Shaping a minibinder for an NTF2 family protein

An arginine stands out on one helix of this target, a positive charge with two tyrosines close by and a run of strands alongside. The target is a nuclear transport factor 2 (NTF2) family protein from Flavobacteriaceae, and the binder is a 92-residue helical miniprotein. All structures and outcomes here come from computer predictions, with nothing measured in the lab.

Target sequence: MLSTVLLLAVLACKESNEIDFDKEKQAILKLHKAQRDYHFDKDSIAFANQLSNQFISVNKGEIKKPERSHTISRYHNYFSSVEFLKWDDISDPVIRFSNDGSMAYTIVDKIVEVSNKAIEGSLSKDKTHFAWTAIYKKYGNEWKIDCVTSTNKPVKD

Starting binder: MIKNLGDVLAVLEEMENDAGDPSAREKQEERLEKIIDYLESQSEDPDGPEQVFFSRQLERIKKVAPRLKEKMGDDEELQKLLEEILRLIEKN

Backbone model:
Amino acid sequence: MLSTVLLLAVLACKESNEIDFDKEKQAILKLHKAQRDYHFDKDSIAFANQLSNQFISVNKGEIKKPERSHTISRYHNYFSSVEFLKWDDISDPVIRFSNDGSMAYTIVDKIVEVSNKAIEGSLSKDKTHFAWTAIYKKYGNEWKIDCVTSTNKPVKD
Amino acid sequence: MIKNLGDVLAVLEEMENDAGDPSAREKQEERLEKIIDYLESQSEDPDGPEQVFFSRQLERIKKVAPRLKEKMGDDEELQKLLEEILRLIEKN
Repeated sequence: MLSTVLLLAVLACKESNEIDFDKEKQAILKLHKAQRDYHFDKDSIAFANQLSNQFISVNKGEIKKPERSHTISRYHNYFSSVEFLKWDDISDPVIRFSNDGSMAYTIVDKIVEVSNKAIEGSLSKDKTHFAWTAIYKKYGNEWKIDCVTSTNKPVKD
Repeated sequence: MIKNLGDVLAVLEEMENDAGDPSAREKQEERLEKIIDYLESQSEDPDGPEQVFFSRQLERIKKVAPRLKEKMGDDEELQKLLEEILRLIEKN
């Protein structure tokens, strides 16, 4: 009786400590795919809600810690100024986790093409190849983006 | 109504087409004042992936505005307004 109870308790502890990384990968992929929808739907609030309160942006040699309200305002301006023609993965994102499942990173290889609105329907198109690292941290049961380091290069037409 | 940098560029290009028409002078001043109002309302530098598209539009504006200054000749008020636009886009 006592030995059987102890064995069951040990097995239960082992089971409760295991992380289902396939489930966590699907959670990250869901957030990743939703970012595309937010661009096409012009939903700057939903996009900013994926960012943690400690979000850090690294771009062109600068490190910024934008306030959420400023991020929403900037993405609202960006989304209202262009129409997205492409916001597409070139390849599947790399997704990797810390051993304890508390952190993840993605490596994203993306083509972004926009058209810029102009008076009387004249449009210009811009296409750029982006490659970035997004660092996710799990806050309670939710993944949030803690850091993005982004690079880009022009795409030849 | 100016909602983005694409509109700014389009207005500047329309002004280039109208530059030889003295009847358009008051409209030209109004157009530049609206561009300045828009640019002043942009209180933050771009951050993240939108930077590249914003910068490309700024570079296009930087090419058109000096051409337009050249076409506006000795008009001191339009020159001042165009210089203010260039100042605002340089601070990015």

That arginine is the target's R74, and the tyrosines are Y75 and Y78. The binder meets the site mainly with its third helix and the loop leading into it. Each step makes several mutations in the template, meaning the best design so far.

Step 1. D45Y/D47A/Q51Y/F53N. In the binder's loop, D45 grazes the target's K64 and R74, and D47 hydrogen-bonds to S57. On helix 3, Q51 hydrogen-bonds to the target's N59, while F53 lies against a patch including Y78, V112, V114 and F130. In silico, the variant's affinity is on par with the template's. The new Y45 rests on the target's K64, A47 makes a backbone hydrogen bond to Y75, Y51 bonds to N152, and N53 keeps Y78 while bonding to N116. The new contacts may offset the lost aromatic packing. The template stays.

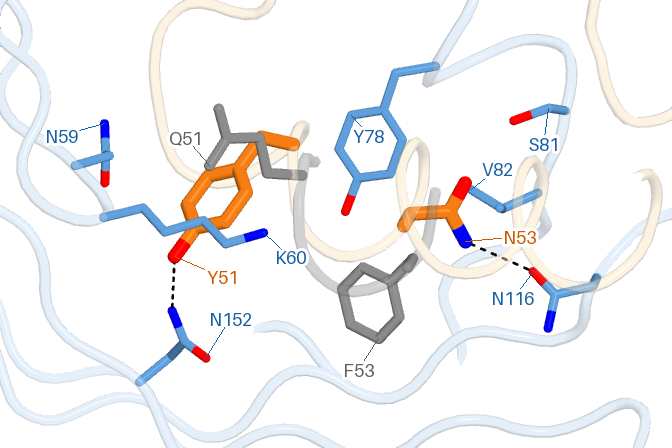
F53N and Q51Y near the target's N59, Y78, N116 and N152, with old side chains in gray, new ones in orange and target residues in blue. In every panel, a dashed line is a polar contact in that particular model; the text counts only contacts that most of the models share.

Step 2. L9Y/E44N/F53N/S55E. The binder's L9 has no steady contact, E44 leans on the target's H70, F53 covers the patch around Y78, and S55 only brushes K60. This mutant should bind more avidly than the template. N53 again bonds to the target's N116, and E55 forms a salt bridge with K60, while Y9 and N44 make no lasting contact. Since F53N was also in the neutral first step, the new charge pair is a plausible source of the gain, though it is not tested alone. This becomes the template.

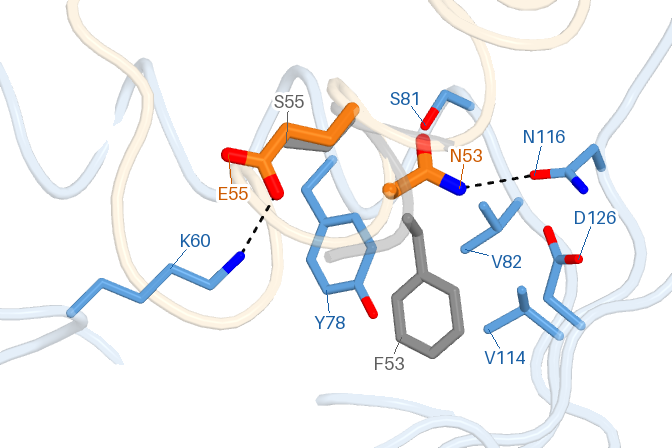
F53N and S55E with the target's K60, Y78 and N116.

Step 3. D7S/V11A/R56P. On helix 1, D7 rests on the target's I119 and V11 grazes it. On helix 3, R56 lies against the target's D126 and hydrogen-bonds to T128. Given these mutations, the variant is expected to fall short of the template, and no reliable binding pose emerges. Proline is the natural suspect, since it removes the arginine's reach and, lacking a backbone NH, tends to disrupt a helix. The mutations are dropped.

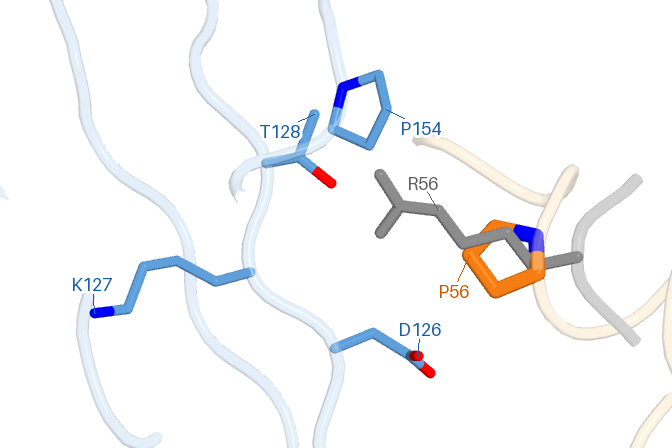
R56P beside the target's D126, K127 and T128.

Step 4. E13D/R60I. The binder's E13 just reaches the target's S122, and R60 forms a salt bridge with D126. When assessed, this binder is predicted to underperform the template by a wide margin, with no dependable placement on the target. Isoleucine cannot make arginine's polar contacts, and aspartate is shorter than glutamate and less comfortable in a helix. Either could be responsible, and neither is kept.

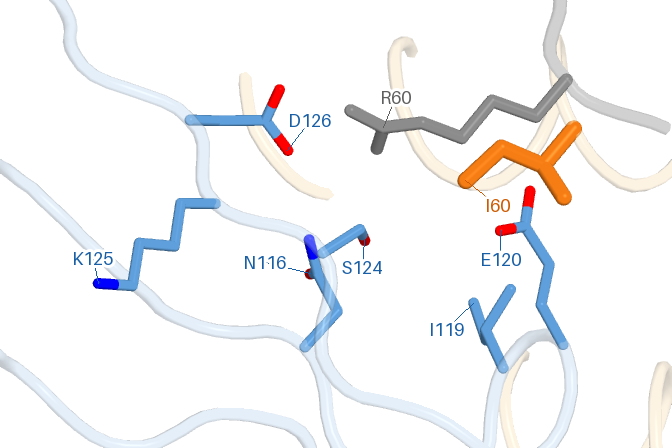
R60I with the target's N116, S124 and D126.

Step 5. P46M/D47G. In the loop, P46 makes a backbone hydrogen bond to the target's K64, and D47 bonds to S57 and N59 while touching K64 and R74. The computed affinity improves over the template's. The pose shifts: M46 lies against the target's R74, and G47 barely meets the surface. The binder's Y9 now reaches the target's I119, D45 reaches P66, and E50 reaches Y75, while E14 no longer sits near the like-charged E120. Removing a proline and adding a glycine probably frees the loop to settle differently. Both mutations enter the template.

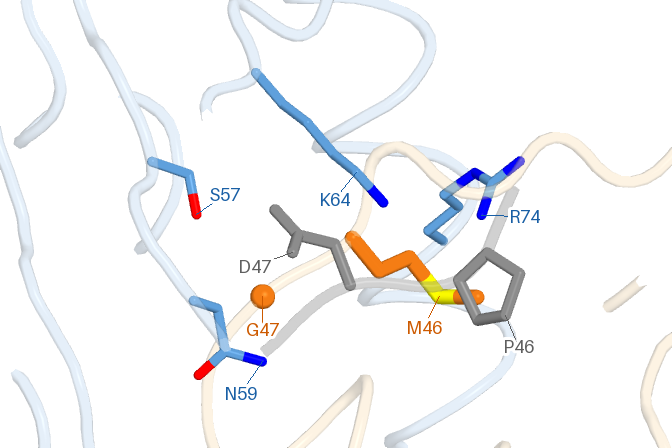
P46M and D47G near the target's S57, N59, K64 and R74.

Step 6. Y9M/D45S/P49M. The binder's Y9 rests on the target's I119. D45 touches P66, hydrogen-bonds to H70 and pairs with R74, and P49 sits on F130. The mutant should bind less avidly than the template. M9 touches the target's A118 and I119, and M49 extends among Y78, W87, V112, F130 and W132, but S45 keeps only glancing contacts. The added hydrophobic packing apparently does not make up for losing the charge pair, or the proline at the start of helix 3. The template is unchanged.

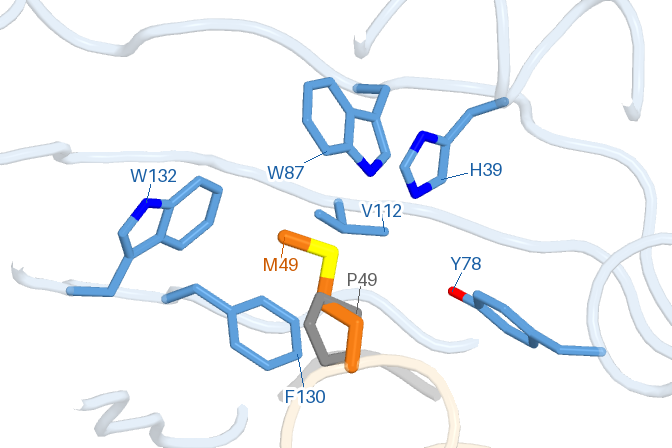
P49M among the target's Y78, W87, V112, F130 and W132.

Step 7. E50S/Q57I. The binder's E50 lies against the target's R74, Y75 and Y78, and Q57 hydrogen-bonds to N116. With these mutations, the variant is expected to fall far short of the template, and its pose is uncertain. Isoleucine cannot replace the glutamine's hydrogen bond, and a small polar serine may be a poor partner for tyrosine rings. The two effects cannot be separated, and both mutations are discarded.

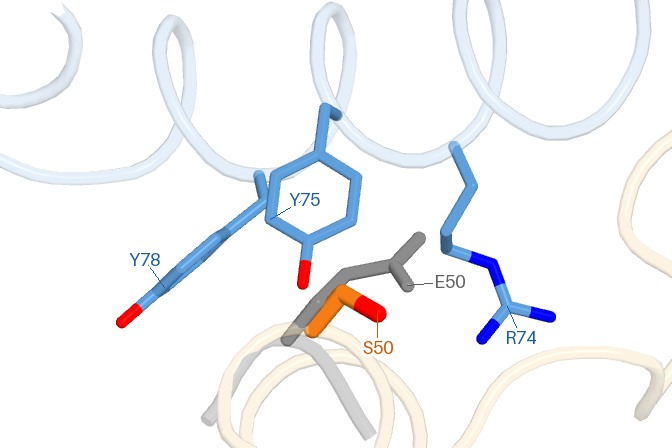
E50S beside the target's R74, Y75 and Y78.

Step 8. E50K/E55H. The binder's E50 sits by the target's R74 and the tyrosines, while E55 pairs with K60. On assessment, the binder is predicted to do far worse than the template, with no trustworthy pose. A likely reason is charge: lysine brings a positive group toward the target's R74, and a mostly neutral histidine gives up the salt bridge to K60. The template stands.

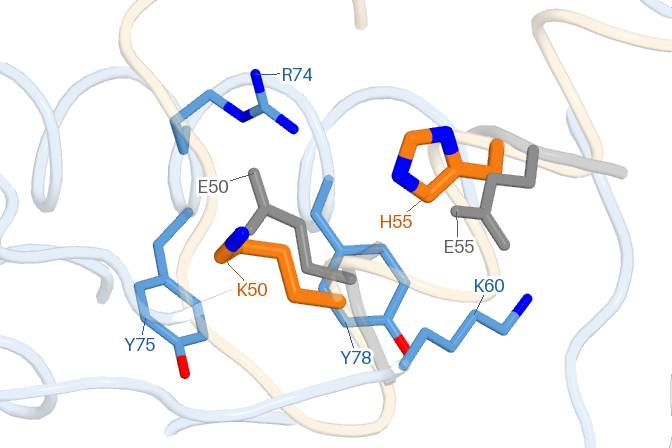
E50K and E55H with the target's K60, R74, Y75 and Y78.

Step 9. Y9V/P49W/N53Y. The binder's Y9 touches the target's I119, P49 touches F130, and N53 rests on Y78 while bonding to N116. In silico, affinity declines relative to the template. The pose shifts, with W49 reaching the target's F47, W132, I145 and V148. Y53 lies on Y78 and V82 and bonds to S81 in place of N116, and V9 loses contact. The large rings may find room only by displacing the binder, whose E50 comes away from the target's Y78. None of this is carried forward.

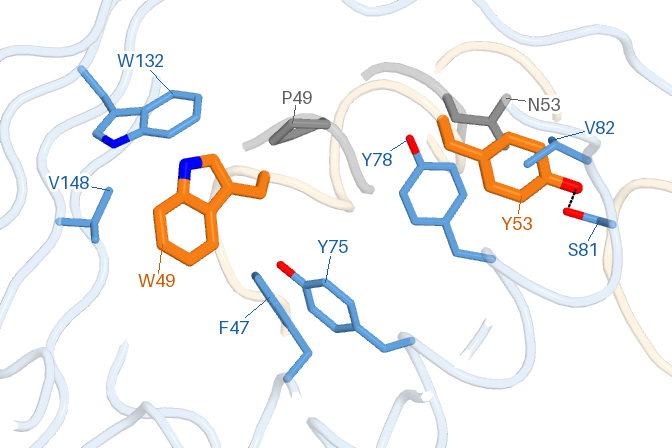
P49W and N53Y with the target's F47, Y78, S81, V82 and W132.

Step 10. E13I/M46E/V52I. The binder's E13 has no steady contact in this template, M46 lies on the target's R74, and V52 lies on F130. This mutant should bind far less avidly than the template. I13 stays out of contact, I52 keeps the target's F130, and E46 touches P66 and R74 without forming a salt bridge. The binder's N53 trades its bond to the target's N116 for one to S81, and Q57 stops packing on N116. That loosening may matter, but the contacts do not explain so large a drop. The template is retained.

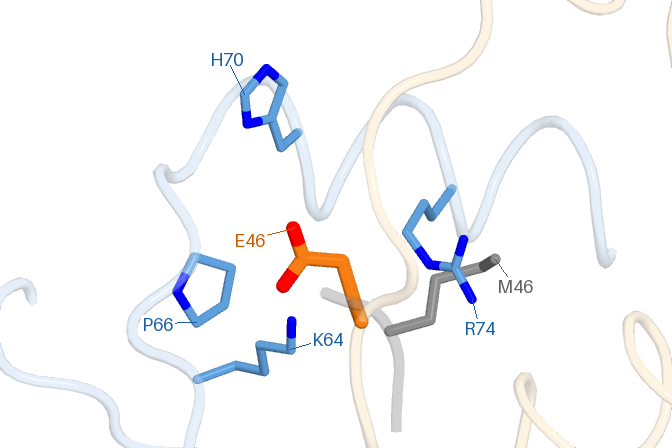
M46E near the target's P66, H70 and R74.

Step 11. D45E/E50P/Q57R. The binder's D45 engages the target's P66, H70 and R74, E50 lies by R74 and the tyrosines, and Q57 bonds to N116. Given this trio, the variant is expected to bind less well than the template. It adopts a different pose. E45 still pairs with the target's R74 but now lies among F55, S57, Y75 and V148, while P50 meets T128 and R57 meets I119. Pulling helix 3 from its former partners seems to cost more than E45 gains, so the template holds.

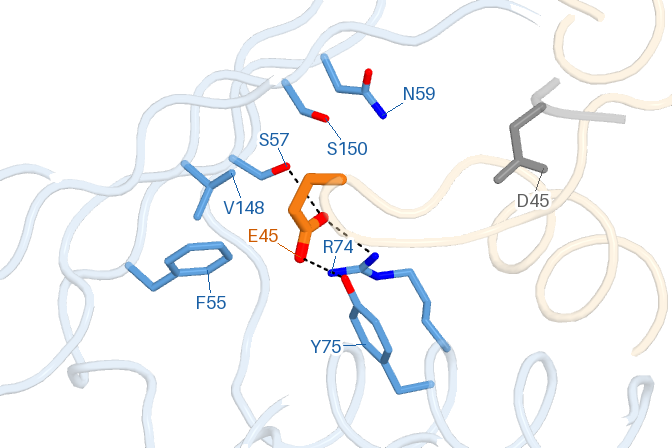
D45E with the target's F55, S57, R74, Y75 and V148, the old binder laid onto the new pose.

Step 12. A10L/E50A/Q51R. The binder's A10 has no steady contact, E50 lies against the target's R74, Y75 and Y78, and Q51 skims N59 and K60. Once assessed, this binder is predicted to outperform the template. L10 packs against the target's K117, A118 and I119, A50 stays on both tyrosines, and R51 forms a salt bridge with E62. The new packing and charge pair probably both help. Position 50 evidently need not be acidic, and the binder's R60 can trade its salt bridge with the target's D126 for contact with N116. This is the new template.

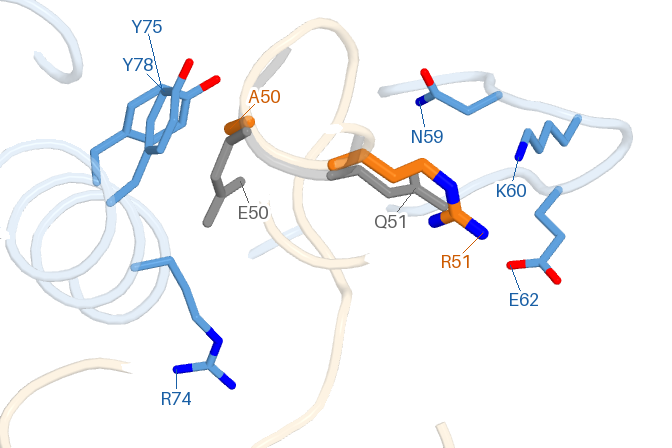
E50A and Q51R with the target's N59, E62, Y75 and Y78.

Step 13. V8A/K34E/S43D. The binder's V8 and K34 make no steady contact, and S43 has a backbone hydrogen bond to the target's R74. The modelled affinity improves on the template's. D43 forms a salt bridge with the target's R74, joining the binder's D45 there. A8 and E34 remain out of contact, so the added charge pair is the likeliest cause. All three mutations are carried forward.

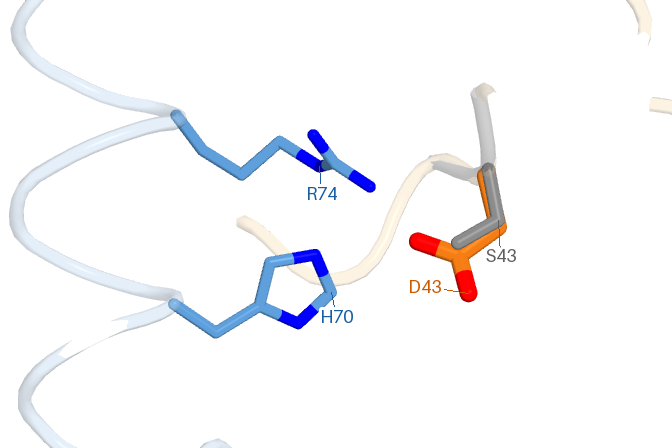
S43D beside the target's H70 and R74.

Step 14. N17R/P22K/E30A. None of these binder residues, on helices 1 and 2, touches the target steadily. The mutant should bind about as well as the template. The new side chains also stay out of contact, which probably explains the indifference, and the binder's R60 merely loses its packing on the target's N116. The template remains.

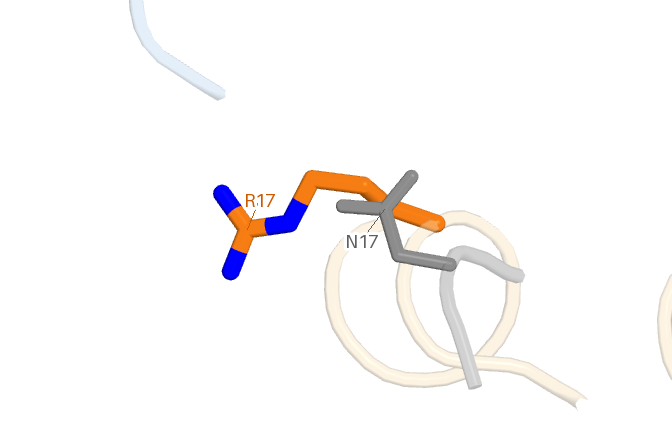
N17R, with no target residue close enough to be drawn.

Step 15. E13Q/E14A/P49V/V52M. The binder's E13 now hydrogen-bonds to the target's S122 and the backbone of I119, and E14 rests on I119. P49 sits against the target's V112, F130 and W132, and V52 against F130. With these mutations, the variant is expected to fall far below the template, and it has no credible pose. Disturbing both helix 1's hold on the target loop and helix 3's fit on the strands may be too much, though no single mutation can be blamed. The set is rejected.

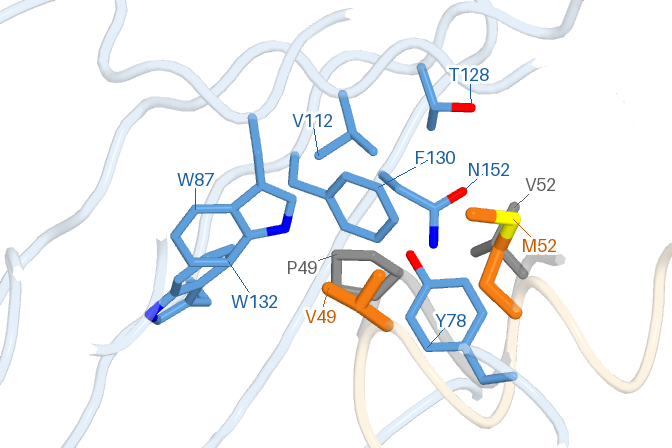
P49V and V52M with the target's V112, F130 and W132.

The best design is the one from step 13, which gathers the mutations of steps 2, 5, 12 and 13. It has a confidently predicted interface and is expected to bind far better than the start.

Final binder: MIKNLGDAYLVLEEMENDAGDPSAREKQEERLEEIIDYLESQDNDMGGPARVNFERQLERIKKVAPRLKEKMGDDEELQKLLEEILRLIEKN

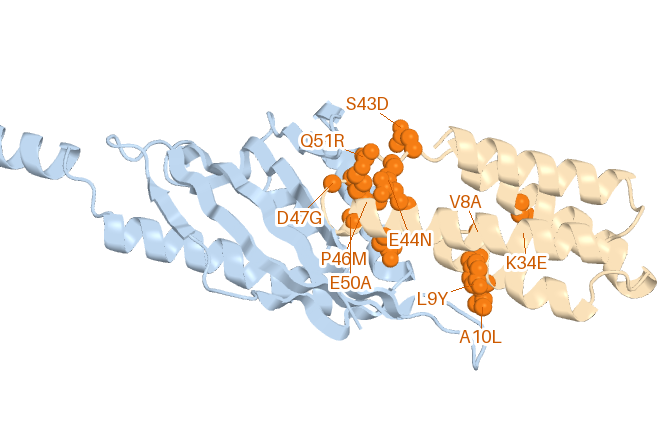
The final complex, with the target in pale blue, the binder in pale orange and side chains that differ from the start as orange spheres.

What does this target want? The predictions favor matching its charges: binder aspartates at 43 and 45 for the target's R74, arginine at 51 for E62, and glutamate at 55 for K60. They also favor a loosened loop with M46 and G47, followed by compact side chains on helix 3, with P49 and V52 on the target's F130 and A50 against Y75 and Y78. Further along, the binder's polar N53, Q57 and R60 gather around the target's N116, and R56 bonds to T128. On helix 1, leucine at 10 and glutamate at 13 hold the target loop around I119.

The predictions argue against larger residues at 49, lysine at 50 and proline at 56, and every variant that replaced the binder's E13, Q57 or R60 did worse. Those mutations always came with others, so each warning is an inference. Extra contacts alone do not ensure a better predicted binder, especially when they displace the ones already in place.